Designing a minibinder against tapasin

The target was the Ig-like C1-type domain of tapasin from Chlorocebus aethiops, a protein that helps load peptides onto MHC class I molecules. The site spanned beta strands and adjoining loops, with a mixture of hydrophobic, polar and charged side chains.

Target sequence: PKVSLMPATLAWAAPGEAPPELLCLVSHFYPPGGLEVEWELRGGPGGRSQKAEGQRWLSALRHHSDGSVSLSGHLQPPPVTTEQHGARYACRIHHPSLPASGRSAEVT

Starting design, a helical minibinder of 84 residues: GSLSEEEERRMVEVFYMAIEILAERGDFESARTLLTMLSRYRRARREARREPSPEAERILRRLLEMMVEFLDEEELEEARRIVA

The predicted pose of the binder on its target:
């Protein structure tokens, strides 16, 4: 499976403004069940990863002719605070086809 | 031309499908552009509530133009089925 996070580069939002919606595309995975998407906020003051806040959901599955499937995780982050300055969003995917640590993609 | 709530929901679904297709092809620049414009459209619609919005209409027209430019005929046919 391929994991891509969009947008690839996050433009700075002013404090008090919400960042753009993030999309974590999980392409061509199999079997279709068992996929979990986690959103993380990495870096920034304090230097630690933590669970990202915000409204989140998963798209419907798309089926491909080779039998694999794709879907997207969505995150609408909350308005930016000064504590979050320098932090980066990431998505982490867990699925039976992947190692226990999963696979992740990060905004650059 | 504004869309009904149901038509808008279907259009948004189609735009997300297009974004996923482009990203799967590796065209992340086009996918990002479409996602950005979709976000602007949704914000403009939310701010206008249920009133007509010339800004939202301009953005929607732009999104549709980009769909035609980015997707092939088979993909556009699928999009038309979803919207219909």
């Amino acid at each position: 499976p391929k994991v891509s996070l969009m947008p690839a580069t996050l433009a700075w939002a002013a404090p008090g403004e919400a960042p753009p919606e993030l999309l974590c595309l999980v392409s061509h995975f199999y079997p279709p069940g068992g996929l979990e998407v986690e959103w993380e906020l990495r870096g920034g003051p304090g230097g630690r990863s933590q669970k990202a806040e915000g409204q989140r959901w998963l798209s419907a599955l798309r089926h491909h002719s080779d039998g694999s499937v794709s879907l997207s995780g969505h995150l609408q982050p909350p308005p930016v605070t000064t504590e979050q300055h320098g932090a980066r969003y990431a998505c982490r995917i867990h699925h039976p086809s992947l190692p226990a640590s999963g696979r992740s993609a990060e905004v650059t | 031309g504004s869309l009904s709530e149901e038509e808008e929901r279907r259009m948004v679904e189609v735009f997300y499908m297009a974004i996923e297709i482009l990203a799967e092809r590796g065209d992340f620049e086009s996918a990002r552009t479409l996602l950005t414009m979709l976000s602007r459209y949704r914000r403009a619609r939310r701010e206008a509530r249920r009133e007509p919005s010339p800004e939202a209409e301009r953005i929607l027209r732009r999104l549709l133009e980009m769909m035609v430019e980015f997707l092939d005929e088979e993909e556009l046919e699928e999009a038309r089925r979803i919207v219909a």

All structures and effects on binding described here were predicted by a model, and none was measured.

Initially, the binder's first helix placed Tyr16 against target Glu21 and His74, while its Glu20 and Glu24 formed salt bridges with target Arg62 and hydrogen bonds to target Ser72 and Ser70, respectively. On its second helix, Ala31 and Leu35 rested on target Met6, and Arg42 paired with target Glu21. Each variant was built on the running best, at first this design. Residues below are the binder's unless marked as the target's.

Phe28Gln + Leu35Ile left predicted binding about unchanged and was not kept. Phe28 had grazed target Lys2, Ser4 and Met6, and isoleucine preserved the hydrophobic character of position 35. The model could not place the variant reliably, so its contacts were unknown.

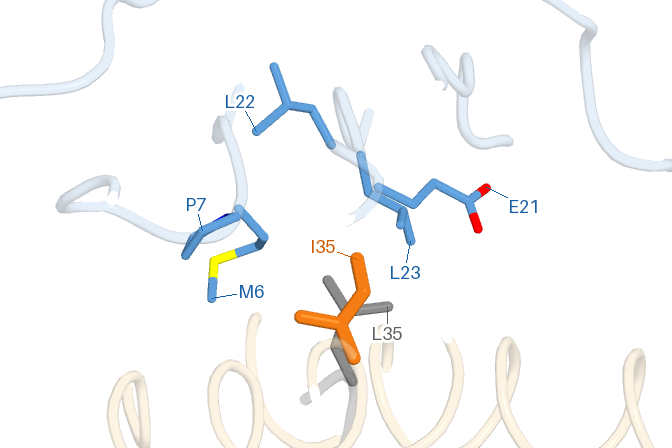
Leu35Ile near target Met6, Glu21 and Leu23, with the old side chain gray, the new one orange and target residues blue. Each close-up shows one of several predicted models, with close polar atoms joined by dashes; the discussion ignores those that don't recur across predictions.

Glu20Gly + Ile21Asp + Arg32Leu was predicted to bind more weakly, with no dependable pose. Glycine removed the carboxylate that had engaged target Arg62 and Ser72, and it tends to destabilize helices. Ile21 and Arg32 had made only light contact, though their replacement may also have mattered.

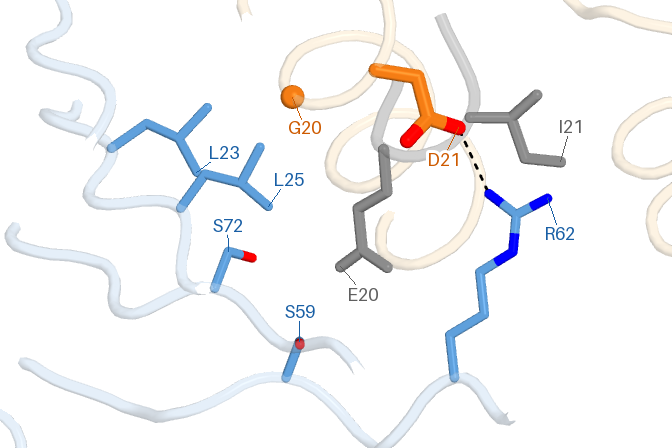
Glu20Gly + Ile21Asp near target Leu25, Arg62 and Ser72.

Glu20Tyr + Ile21Asp + Ser39Arg was computed to be unfavorable. Tyrosine could not reproduce the salt bridge to target Arg62, and an arginine near target Glu21 evidently did not compensate. With the pose uncertain, the cause remained open.

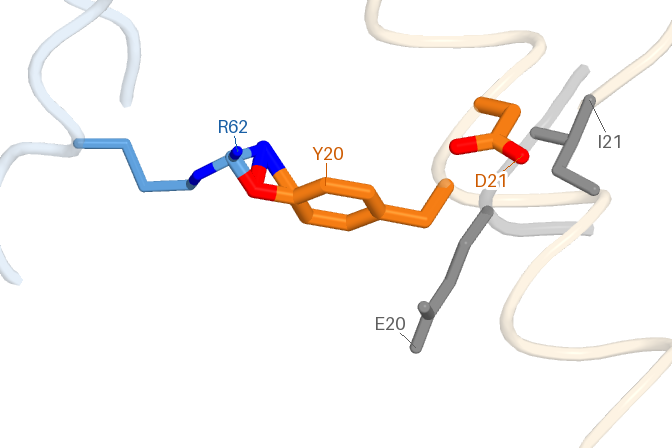
Glu20Tyr + Ile21Asp near target Arg62, with the old binder laid onto the new pose.

Phe28Arg + Leu35Phe + Arg42Lys was predicted to bind more tightly and became the running best. Where leucine had reached only target Met6, Phe35 also met target Glu21 and Leu23. Lys42 preserved the salt bridge, and Arg28 had no lasting contact. The broader ring was a plausible source of the gain, but was not tested alone.

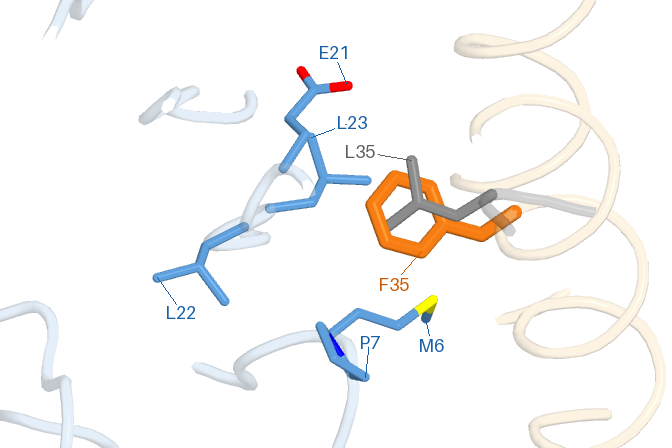
Leu35Phe near target Met6, Glu21 and Leu23.

Arg32Gln + Leu60Ala + Asp72Ser was computed to be neutral and was set aside. Gln32 settled against target Met6, while positions 60, on the third helix, and 72, in a loop, stayed out of the interface. Glu20 traded its hydrogen bond to target Ser72 for one to the backbone of target Leu71, among small shifts that may have cancelled out.

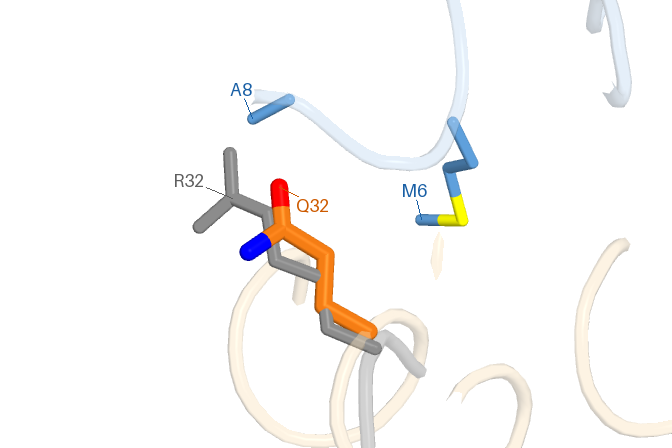
Arg32Gln near target Met6 and Ala8.

Glu20Asp + Phe35Arg + Ile82Tyr was far less likely to bind, by the model, and could not be placed with confidence. It shortened the acid facing target Arg62, put a charge where Phe35 had covered hydrophobic surface, and enlarged a fourth-helix residue that had leaned on that same arginine. Any of these could have contributed.

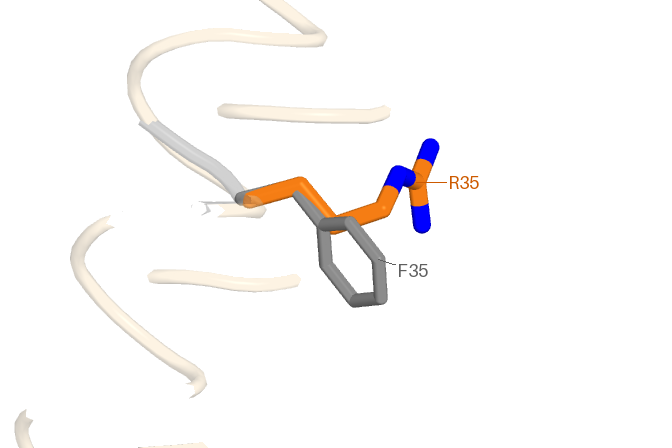
Phe35Arg, with the old binder laid onto the new pose and no target residue close enough to draw.

Met17Ala + Leu60His + Glu65Arg was predicted to bind much more weakly, without a reliable pose. Met17 had lain against target Arg62, but neither third-helix residue had steadily touched the target. The contacts did not readily explain so large a loss.

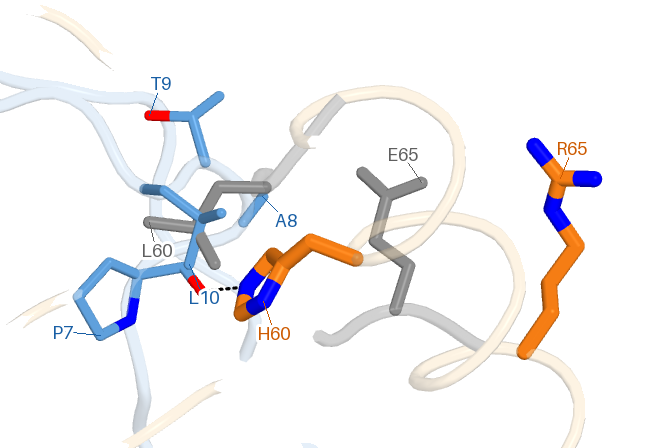
Leu60His + Glu65Arg near target Pro7 to Leu10, with the old binder laid onto the new pose.

Met17His + Glu20Gln + Phe35Arg was about as likely to bind as the running best, by the model, and was not adopted. The binder sat differently, and all three positions lost their steady contacts. The tie therefore said little about whether these side chains suited the earlier arrangement.

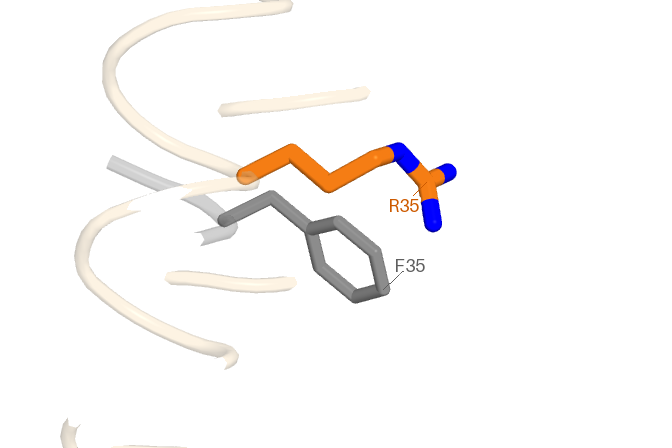
Phe35Arg, with the old binder superimposed on the new pose and no target residue within drawing range.

Glu20Ser + Ile82Trp was computed to be probably unfavorable. Trp82 still rested on target Arg62, but the short, neutral Ser20 lost the salt bridge to it and the hydrogen bond to target Ser72, a plausible cost. Glu24 turned from target Ser70 toward target His28 and His64.

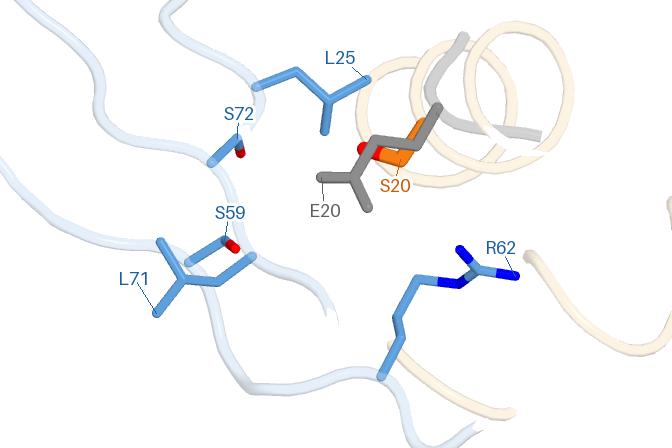
Glu20Ser near target Leu25, Arg62 and Ser72.

Arg32Gln + Phe35Gln + Arg62Glu was probably less likely to bind, by the model. Gln35 hydrogen bonded to the backbone of target Met6 and Glu21 but gave up target Leu23, suggesting that polar bonds did not fully replace the ring's packing. Gln32 met target Pro7, and the binder's own position 62 remained outside the interface. Met17, Glu78 and Ile82 also let go of target Arg62.

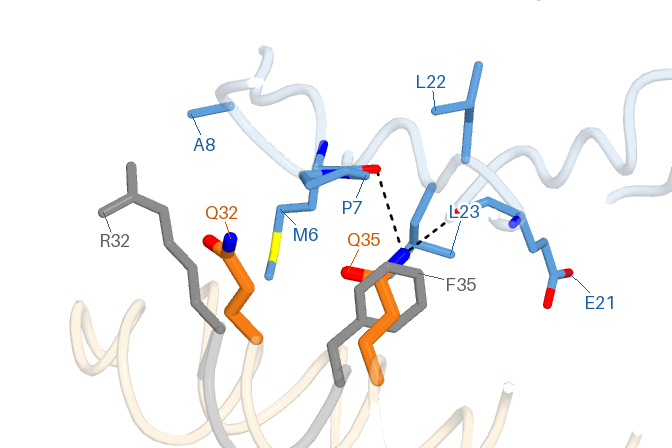
Phe35Gln + Arg32Gln near target Met6, Pro7, Glu21 and Leu23.

For Arg9Ala + Glu20Asp + Arg32Gln, predicted binding was probably weaker. Asp20 touched target Leu25 and kept the hydrogen bond to target Ser72, but lost the salt bridge to target Arg62. Aspartate is one carbon shorter than glutamate, so reach seemed to matter as well as charge. Position 9 had no steady contact, and Gln32 lay on target Met6.

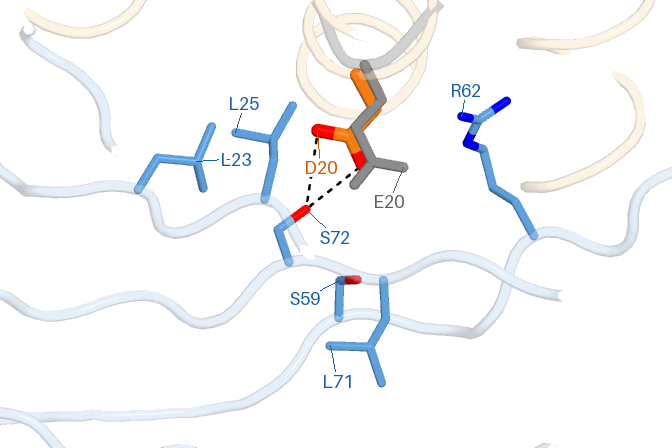
Glu20Asp near target Leu25, Arg62 and Ser72.

Glu20His + Ile21Gln + Lys42Tyr was computed to be strongly unfavorable and gave no trustworthy pose. It removed charged partners of both target Arg62 and target Glu21, which may have loosened both sides of the site at once.

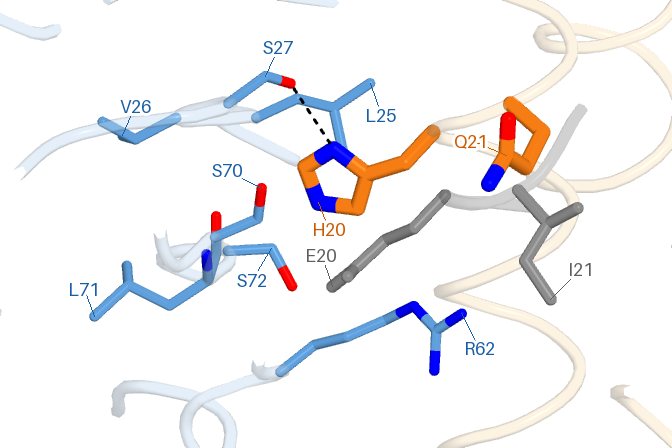
Glu20His + Ile21Gln near target Leu25, Arg62, Ser70 and Ser72.

With Tyr16Leu + Ile19Met + Lys42His, the design was far less likely to bind, by the model, and its placement was uncertain. Leucine lacked the hydroxyl that Tyr16 had offered target Glu21, and mostly neutral histidine was a poor substitute in the salt bridge to that acid. Changing Ile19, which had touched target Met6, may have added to the loss.

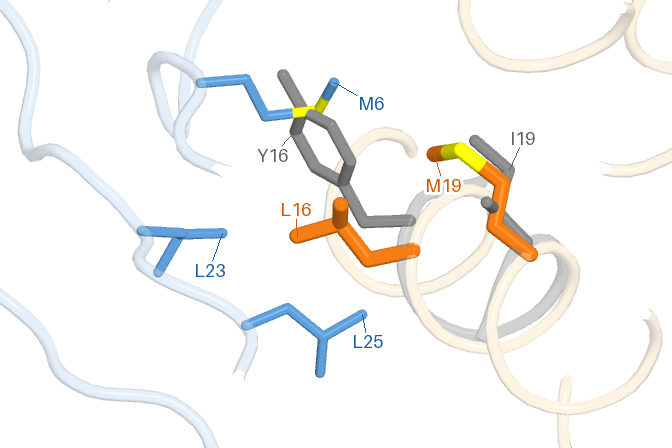
Tyr16Leu + Ile19Met near target Met6, Leu23 and Leu25, with the old binder laid onto the new pose.

Phe35Leu + Lys42Tyr was predicted to bind far more weakly, again with no clear pose. It removed both the ring over target Met6 and Leu23 and the charge opposite target Glu21. Leucine had been tolerated in the starting design, which cast suspicion on position 42 without isolating it.

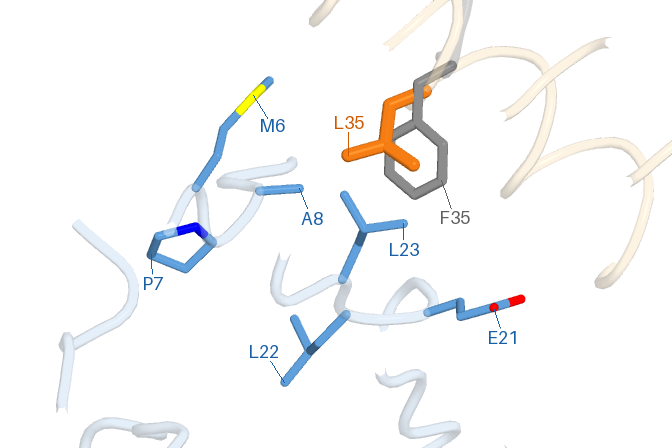
Phe35Leu near target Met6, Glu21 and Leu23.

Arg32Gly + Glu78Arg was computed to be roughly neutral and was not carried forward. Position 32 remained peripheral, while position 78, on the fourth helix, lost its salt bridge to target Arg62. The binder shifted, breaking some polar contacts of Tyr16, Glu20 and Glu24. New contacts from Glu13 to target Arg62 and from Met17 to target His64 may have compensated.

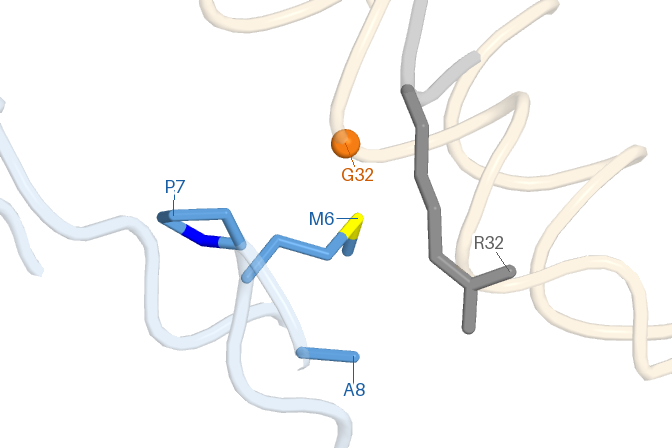
Arg32Gly near target Met6, Pro7 and Ala8.

Ala23Ile + Thr33Arg was predicted to bind far more tightly and became the running best. On the first helix, Ala23 had scarcely reached target Leu25, whereas Ile23 packed against both target Met6 and Leu25. Arg33 made no steady contact, so filling this hydrophobic gap was the likelier explanation. Glu24 also gained a hydrogen bond to target Ser27, and Arg28 one to the backbone of target Leu5, although Glu78 and Ile82 left target Arg62.

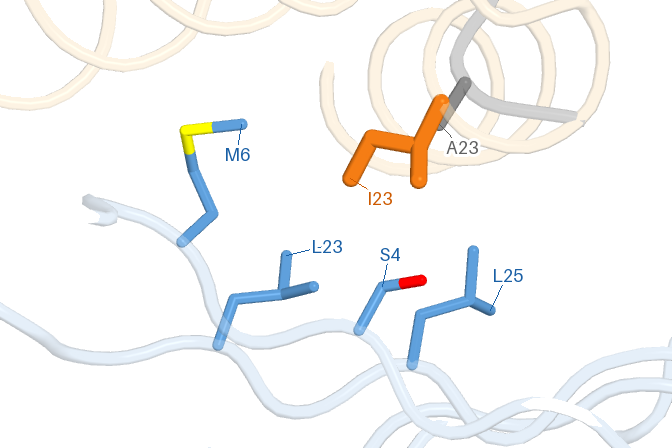
Ala23Ile near target Met6, Leu23 and Leu25.

Met17Ala + Leu76Arg made little difference to predicted binding and was dropped. Position 17 only brushed target Arg62 before and after, and position 76 stayed clear of the interface. Arg28 lost its backbone bond and approached the like charge of target Lys2, with no evident net cost. Met17Ala was thus tolerable here, hinting that its earlier third-helix companions had caused the large loss.

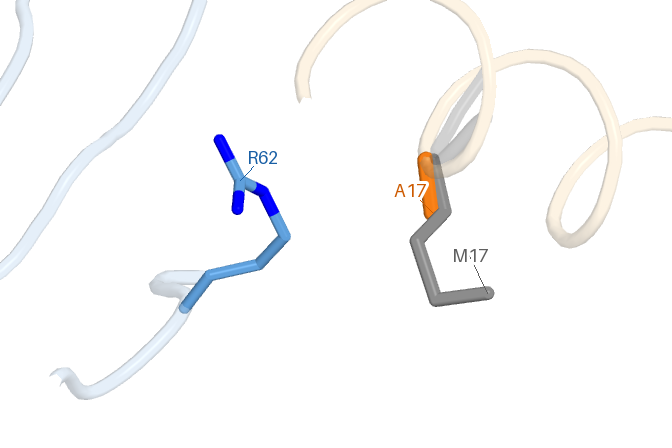
Met17Ala near target Arg62.

Ile19Val + Ser39Leu + Ile82Ala was computed to be favorable and became the running best. Val19, like isoleucine, only skimmed target Leu23. Leu39, on the second helix, reached target Glu21 where serine had not, and Ala82 came against target Arg62. Met17 gained contact with target Ala60, Ile21 with target Arg62, and Glu20 a hydrogen bond to target Ser59. This suggested a closer overall fit, with no single mutation shown to be responsible.

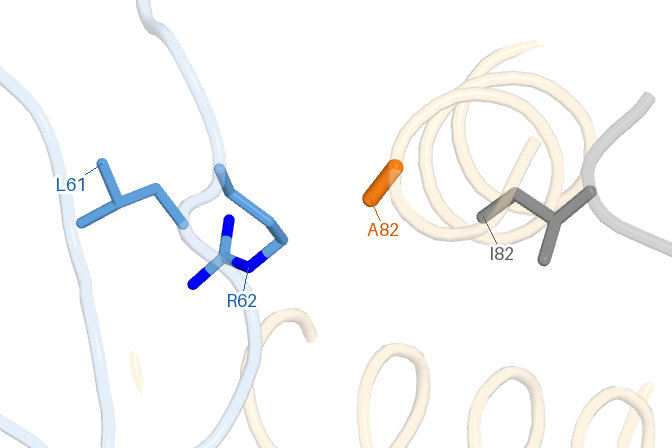
Ile82Ala near target Leu61 and Arg62, with the old binder laid onto the new pose.

That variant was the best overall, predicted to bind far more tightly than the start and modelled with a confident interface. It carried Ile19Val + Ala23Ile + Phe28Arg + Thr33Arg + Leu35Phe + Ser39Leu + Arg42Lys + Ile82Ala.

Final sequence: GSLSEEEERRMVEVFYMAVEILIERGDRESARRLFTMLLRYKRARREARREPSPEAERILRRLLEMMVEFLDEEELEEARRAVA

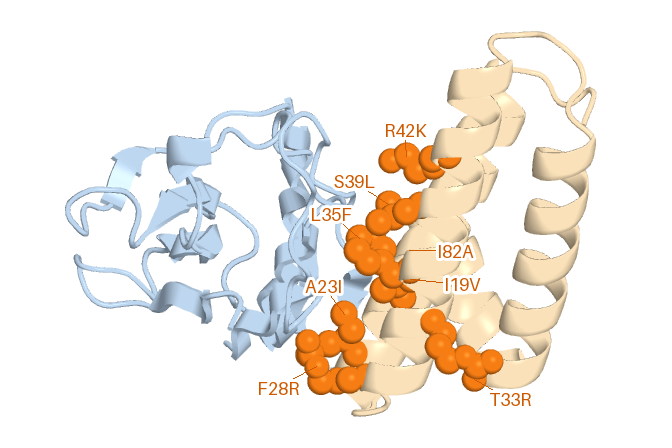
The final complex, with the target pale blue, the binder pale orange and side chains that differ from the start as orange spheres.

Overall, the predictions favored a hydrophobic center flanked by complementary charges. Bulky nonpolar side chains, Ile23 and Phe35, covered target Met6, Leu23 and Leu25. On one side, the long acids Glu20 and Glu24 reached target Arg62 and nearby serines. On the other, target Glu21 was met by the ring and hydroxyl of Tyr16, the packing of Leu39 and a positive residue at 42. Position 32 was more forgiving. In this pose, the predictions argued against shortening or neutralizing Glu20, making position 35 polar, or removing the charge at 42, although each of these warnings came from mutations made in combination.